Changes to a minibinder against a MarR family regulator

Target, a DNA-binding MarR family transcriptional regulator from Actinomycetes: MVADELRAAIQRSTLRFIAGVVLHNHAVAQRVGLGASDSQLISLLNLHGPLTPGRLADMTGLTTGTVTGVIDRLERAGFVRRERDTTDRRKVLVTPVPEAMATLADHYRHHGELLEAVLSTRDETQLRVIAAFLADLTDPDAGALVAPPPSAGGRGSGTGSSNGS

Starting design, a 78-residue minibinder: SPSAIRVIPKLLKLLAALDSLEGGPEDIEKIERLERMADEALEEARGLPEEERREVEEIARELKRALRRFKREIRRRQ

The predicted pose of the binder on its target:
């Protein structure tokens, strides 16, 4: 039936979209020399602003030694810098370098432009339907963003996989 | 389709695992295991209707290309 064909087409398109995001994120990371832990720290710094290495370790569940190694690599590559805390100069803050973050964001400019172009061809009724669908699909109360961690061992400190979408 | 139900979650698992790679030499064995899983997904896709099969195969081949490039890059840095 037409409804079954439409459901199948939506499922295939959703899979292709997810795959495209993940594959593009990987290609960008490879081009600029970032690993998973590098990208995770960058994402946290973009979201929360400057953080101490200890806070980054707490938020990621990585050891302080691992976090220090990631910070060293990111600083050498120009993505972050260490700065002294203005309120406690014995503390060091890891700060994202705005120019480097803008350069990373440029790898996604086409995707933003494509989304805008696609949305611009829709009327208000169509946009309401699309918005409702995506809101349902991304509803954190339905567990759409992060599955519960495996039980019985303790709390995971991570938030789930980071995606560049 | 019953075959799509099994293959699609496998592809999503592979995509998530690609996102978890650190880019060091310790990842080589994991990458090779992921390449084998992508081959399994390609094999399972043969049982899908034509349109689903083409889509799954395209994604799995892109995954394999990404994994091979990553493995080559890791080896070059060493």
């Amino acid at each position: 039936m037409v409804a079954d064909e439409l459901r199948a087409a939506i499922q295939r398109s959703t899979l292709r979209f997810i795959a495209g995001v993940v594959l593009h994120n990987h290609a960008v990371a490879q081009r600029v020399g970032l690993g998973a832990s590098d990208s995770q720290l960058i994402s946290l710094l973009n979201l929360h602003g400057p953080l101490t290495p200890g806070r980054l370790a707490d938020m990621t569940g990585l050891t302080t030694g691992t976090v220090t190694g990631v910070i060293d690599r990111l600083e050498r590559a120009g993505f972050v810098r260490r700065e002294r805390d203005t309120t406690d100069r014995r503390k060091v803050l890891v700060t994202p370098v705005p120019e480097a973050m803008a350069t990373l964001a440029d790898h996604y400019r086409h995707h933003g432009e494509l989304l805008e172009a696609v949305l611009s061809t829709r009327d208000e009724t169509q946009l309401r339907v699309i918005a409702a669908f995506l809101a349902d699909l991304t509803d954190p109360d339905a567990g759409a963003l992060v599955a519960p961690p495996p039980s019985a061992g303790g709390r995971g400190s991570g938030t789930g996989s980071s995606n560049g979408s | 389709s019953p075959s799509a139900i099994r293959v699609i979650p496998k592809l999503l698992k592979l995509l998530a695992a690609l996102d978890s790679l650190e880019g060091g030499p310790e990842d080589i064995e994991k990458i090779e295991r992921l390449e084998r899983m992508a081959d399994e997904a390609l094999e399972e896709a043969r049982g899908l209707p034509e349109e689903e099969r083409r889509e799954v195969e395209e994604i799995a081949r892109e995954l394999k290309r990404a994994l091979r490039r990553f493995k080559r890059e890791i080896r070059r840095r060493q």

The site follows a helical stretch of the target. R12 and R16 put positive charge at one end, L15, I18, A19, V22 and L23 form a nonpolar middle, and H26, Q30, A36 and S37 lie beyond. The binder meets it with helix 1, the following loop and helix 3. All structures and outcomes here are computed, not measured. Each step makes one change to the incumbent, the best design so far.

Step 1. A66M replaces a helix 3 alanine that only grazes target L23 and H26. The modelled interface deteriorates sharply, and the starting design remains the incumbent. No reliable binding arrangement is predicted, possibly because methionine needs more room than this spot offers.

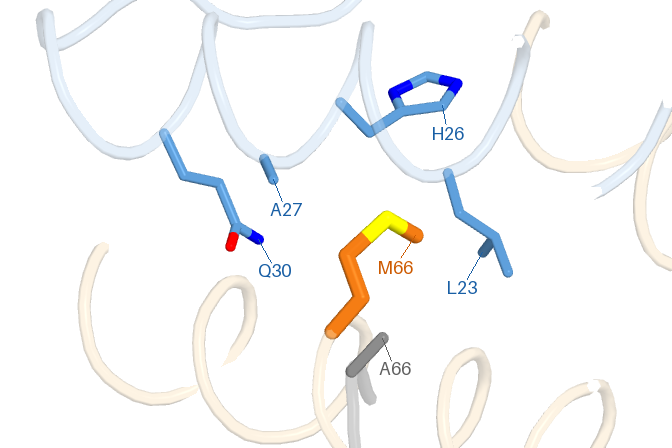
A66M with target L23, H26, A27 and Q30, showing the old side chain in gray, the new one in orange and target residues in blue. In every panel, a dashed line is a polar contact in that particular model; the description keeps to bonds found in a majority of the models.

Step 2. L12I changes a helix 1 leucine that rests against target I18. The modelled interface holds level, and the incumbent stays. The isoleucine merely brushes target L15, so the contacts do not explain why the swap is tolerated.

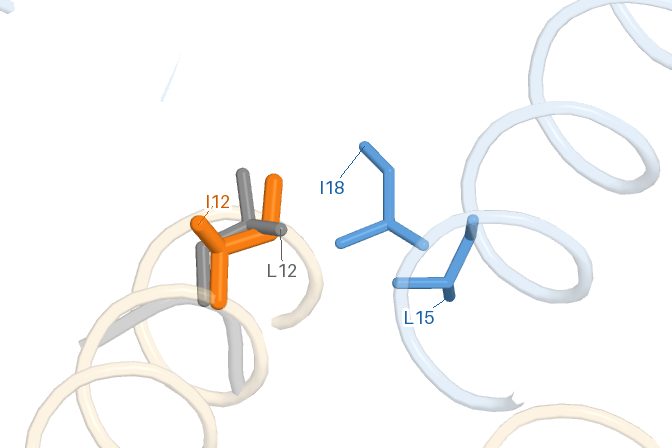
L12I beside target L15 and I18.

Step 3. I59R puts arginine in helix 3, where isoleucine meets target L15 and A19. The change is dropped because the modelled interface deteriorates. The binder can no longer be placed with confidence. A positive charge probably suits neither this nonpolar patch nor the nearby target R16.

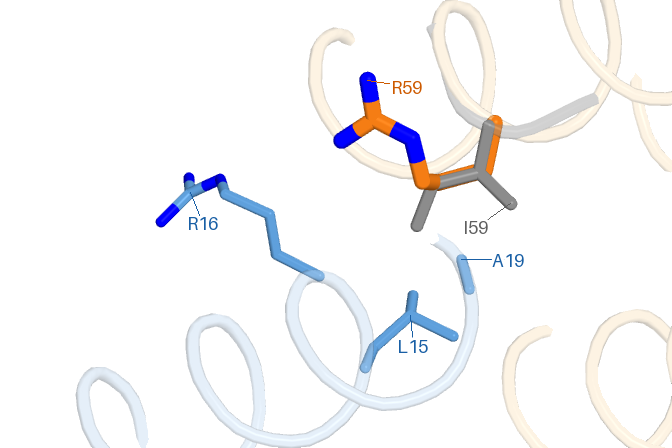
I59R with target L15, R16 and A19.

Step 4. A66V returns to the alanine lying at the edge of contact with target L23 and H26. The modelled interface deteriorates, so alanine stays. Again no dependable complex emerges. Since both larger side chains do worse, space here is probably tight.

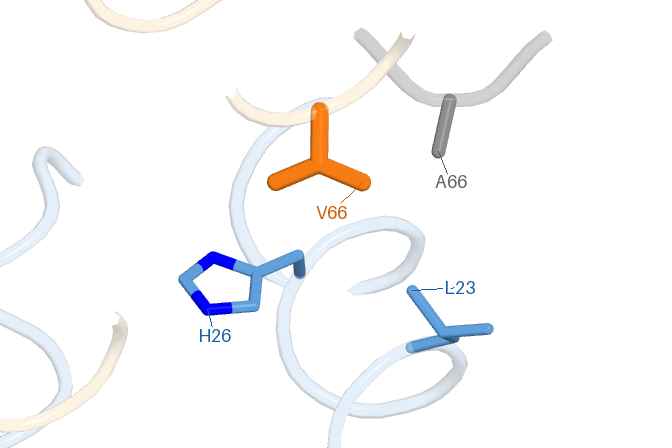
A66V near target L23 and H26.

Step 5. D19N turns a helix 1 aspartate, in faint contact with target A36, into its neutral amide. The modelled interface improves, and this design becomes the incumbent. The asparagine only skims target V22, N25 and A36, which explains little. Removing a charge beside a partly nonpolar surface may lower the cost of shedding water.

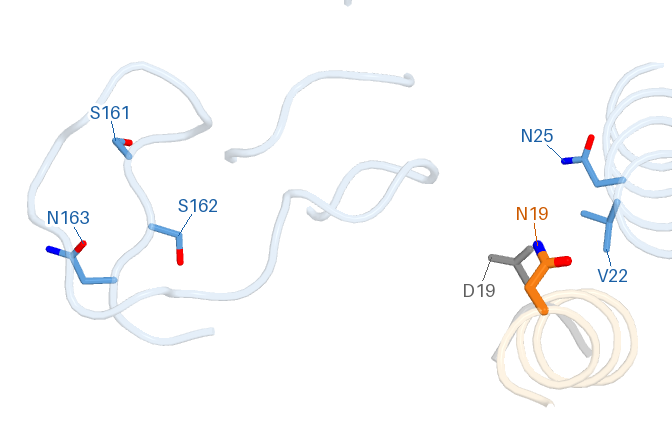
D19N with target V22, N25 and S161 to N163.

Step 6. L18I alters the helix 1 leucine that leans on target H26. With isoleucine the modelled interface deteriorates, and leucine is kept. The new side chain meets target V22 instead. Binder L11 and L15 pick up target L15 and I18, respectively, while binder E55 leaves target R16 and replaces binder E51 in a salt bridge to target R12. Branching next to the backbone may shift how the helix sits.

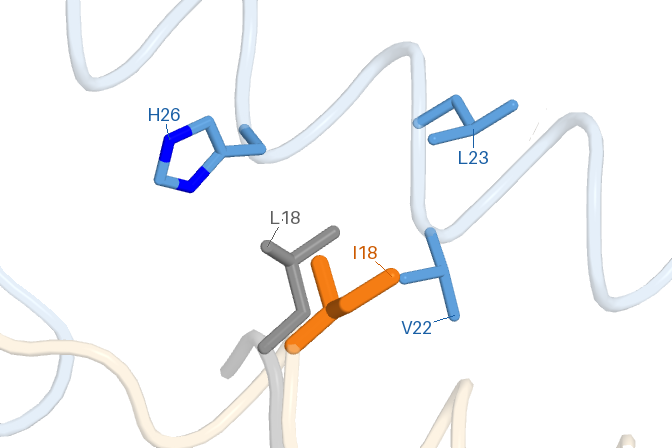
L18I among target V22, L23 and H26.

Step 7. L18F substitutes an aromatic ring for the same leucine against target H26. The modelled interface deteriorates, leaving the incumbent in place. Phenylalanine reaches both target V22 and H26, but the backbone hydrogen bond between binder L21 and target A36 disappears. Both replacements are nonpolar, which suggests that leucine's shape matters here.

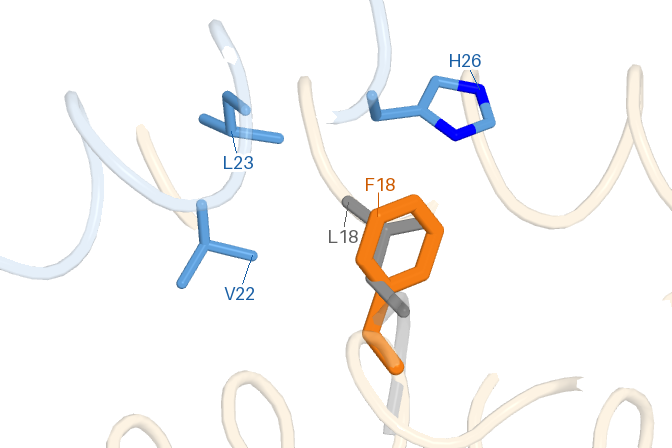
L18F among target V22, L23 and H26.

Step 8. L15I changes the binder's own L15, in helix 1, which covers target A19 and V22. A large deterioration of the modelled interface follows, and the change is discarded. The prediction settles on no trustworthy placement. Moving the branch point may spoil a close fit over the small target alanine.

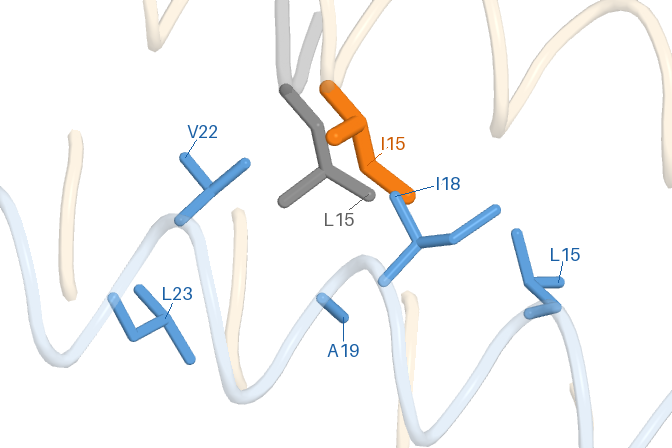
Binder L15I with target L15, I18, A19, V22 and L23.

Step 9. L15K puts lysine in place of that leucine over target A19 and V22. The modelled interface deteriorates severely, so leucine remains. There is again no reliable complex to inspect. Burying a charge is probably costly, and together with step 8 this suggests that the position needs both nonpolar character and a particular shape.

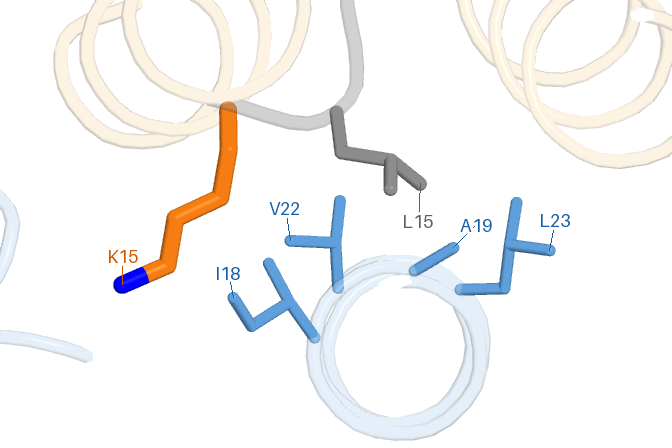
Binder L15K with target I18, A19, V22 and L23.

Step 10. P9Q replaces a helix 1 proline that has no lasting contact with the target. The modelled interface improves, making P9Q/D19N the incumbent. Glutamine lies against target L15, and binder I5, I8 and L12 gain contacts with target Q11, R12 and A19, respectively. Binder E51 loses its salt bridge to target R12, and binder I59 parts from target L15. Removing proline likely makes the helix more regular and lets its first turns settle onto the target.

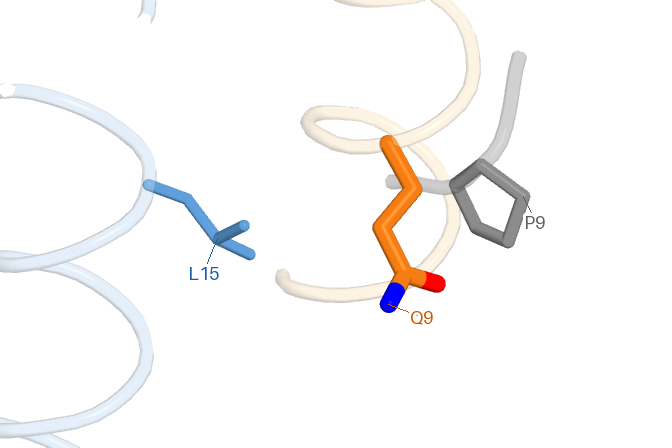
P9Q next to target L15.

Step 11. E22P changes a loop glutamate that nestles against target A36 and S37, hydrogen bonding to the backbone of both and also to the serine side chain. Here the modelled interface deteriorates, and glutamate is retained. Proline makes no persistent target contact, although binder N19 gains a hydrogen bond to target H26. That apparently cannot replace the anchoring by the carboxylate.

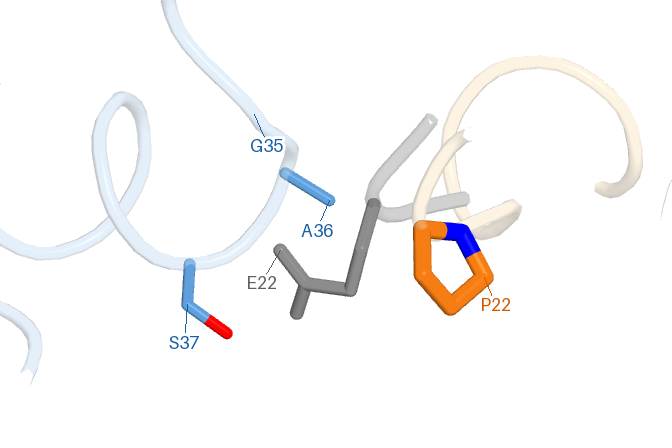
E22P beside target G35, A36 and S37.

Step 12. E55Y replaces a helix 3 glutamate that forms salt bridges with target R12 and R16 and lies along R16. The modelled interface deteriorates greatly, and the incumbent stands. Tyrosine still touches target R16 and hydrogen bonds to the backbone of both arginines, but cannot pair with their charges. Binder I5, I8 and Q9 also lose their respective contacts with target Q11, R12 and L15, so the salt bridges may hold this whole end in place.

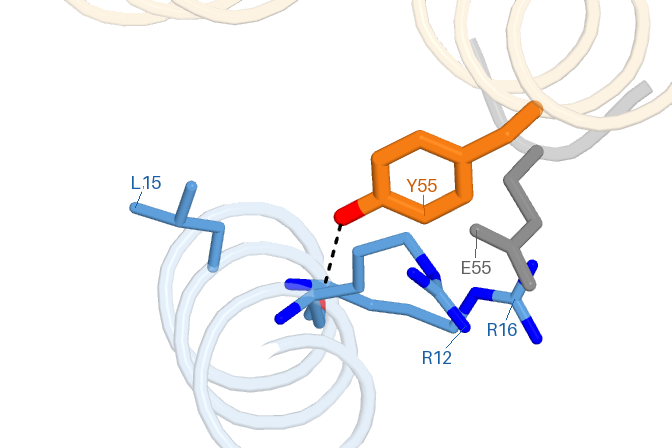
E55Y with target R12, L15 and R16.

Step 13. E52D shortens a helix 3 glutamate that both presses against target R12 and forms a salt bridge with it. The result is a deterioration of the modelled interface, so the change is not kept. Aspartate preserves the salt bridge but not the packing. Binder I8, Q9 and E62 lose touch with target R12, L15 and L23, respectively. Reach seems to matter as well as charge.

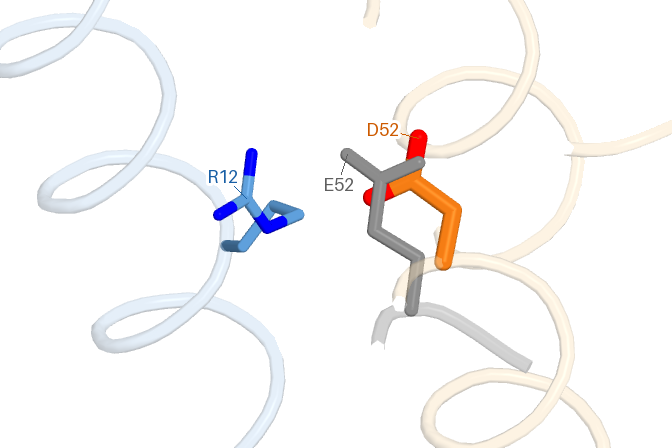
E52D next to target R12.

Step 14. I8L changes a helix 1 isoleucine in contact with target R12 and L15. The modelled interface improves, and the change joins the incumbent. Leucine keeps both partners and adds target R16, which binder I59 gives up. Its branch sits farther from the backbone, which may suit the helix and reach the arginine's nonpolar stem more easily.

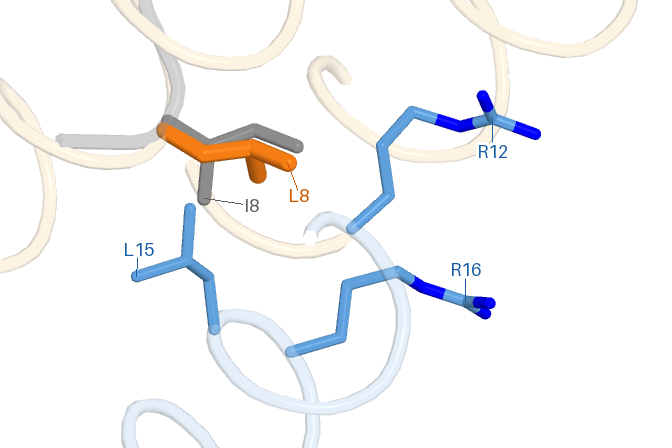
I8L with target R12, L15 and R16.

Step 15. I59V trims the helix 3 isoleucine, which now rests on target A19. The modelled interface is essentially unchanged, and the incumbent keeps isoleucine. Valine makes the same contact, so the extra carbon appears to add little.

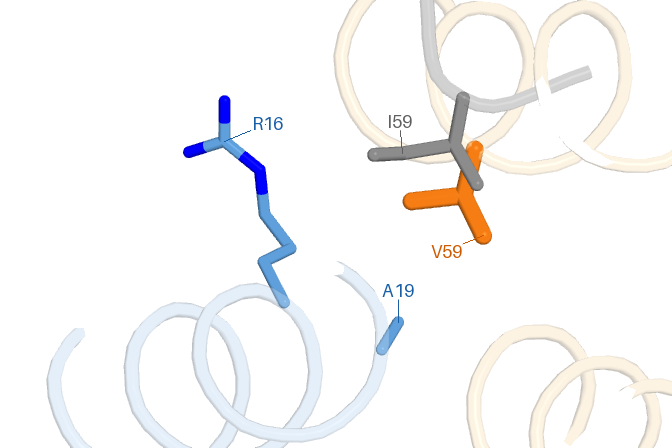
I59V near target R16 and A19.

The best design is I8L/P9Q/D19N. Its modelled interface is greatly improved over the start and is predicted with confidence.

Final sequence: SPSAIRVLQKLLKLLAALNSLEGGPEDIEKIERLERMADEALEEARGLPEEERREVEEIARELKRALRRFKREIRRRQ

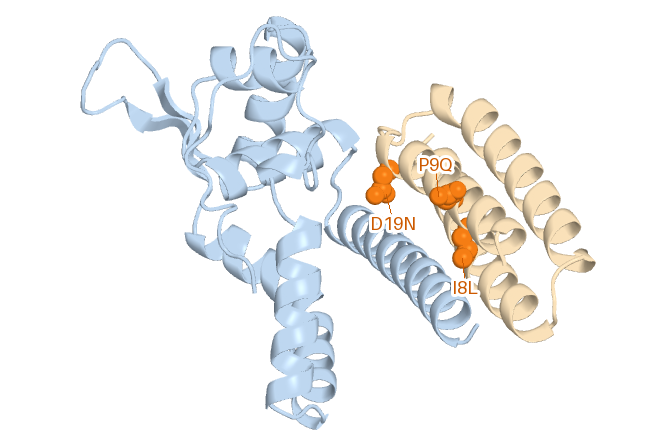
The whole final complex, with the target in pale blue, the binder in pale orange and the side chains changed by I8L/P9Q/D19N as orange spheres.

Against this target, the predictions favor a closely fitted nonpolar face with polar anchors at both ends. In binder helix 1, they prefer leucine to isoleucine at positions 8, 15 and 18, with 15 especially sensitive, while position 12 accepts either. They also prefer glutamine to proline at 9 and asparagine to aspartate at 19. In helix 3, isoleucine or valine serves at 59, and alanine does best of the residues tried at 66.

For the anchors, the predictions favor glutamate at binder 52 and 55, facing the target's arginines, and at binder 22, hydrogen bonding to target A36 and S37. Binder I5, L21, E58, E62 and F70 also contact the target, but their preferences are untested. The changes to avoid, on these predictions, are positive charge at binder 15 or 59, added bulk at 18 or 66, branching next to the backbone at 15 or 18, and replacement of the anchoring glutamates, even by aspartate at 52.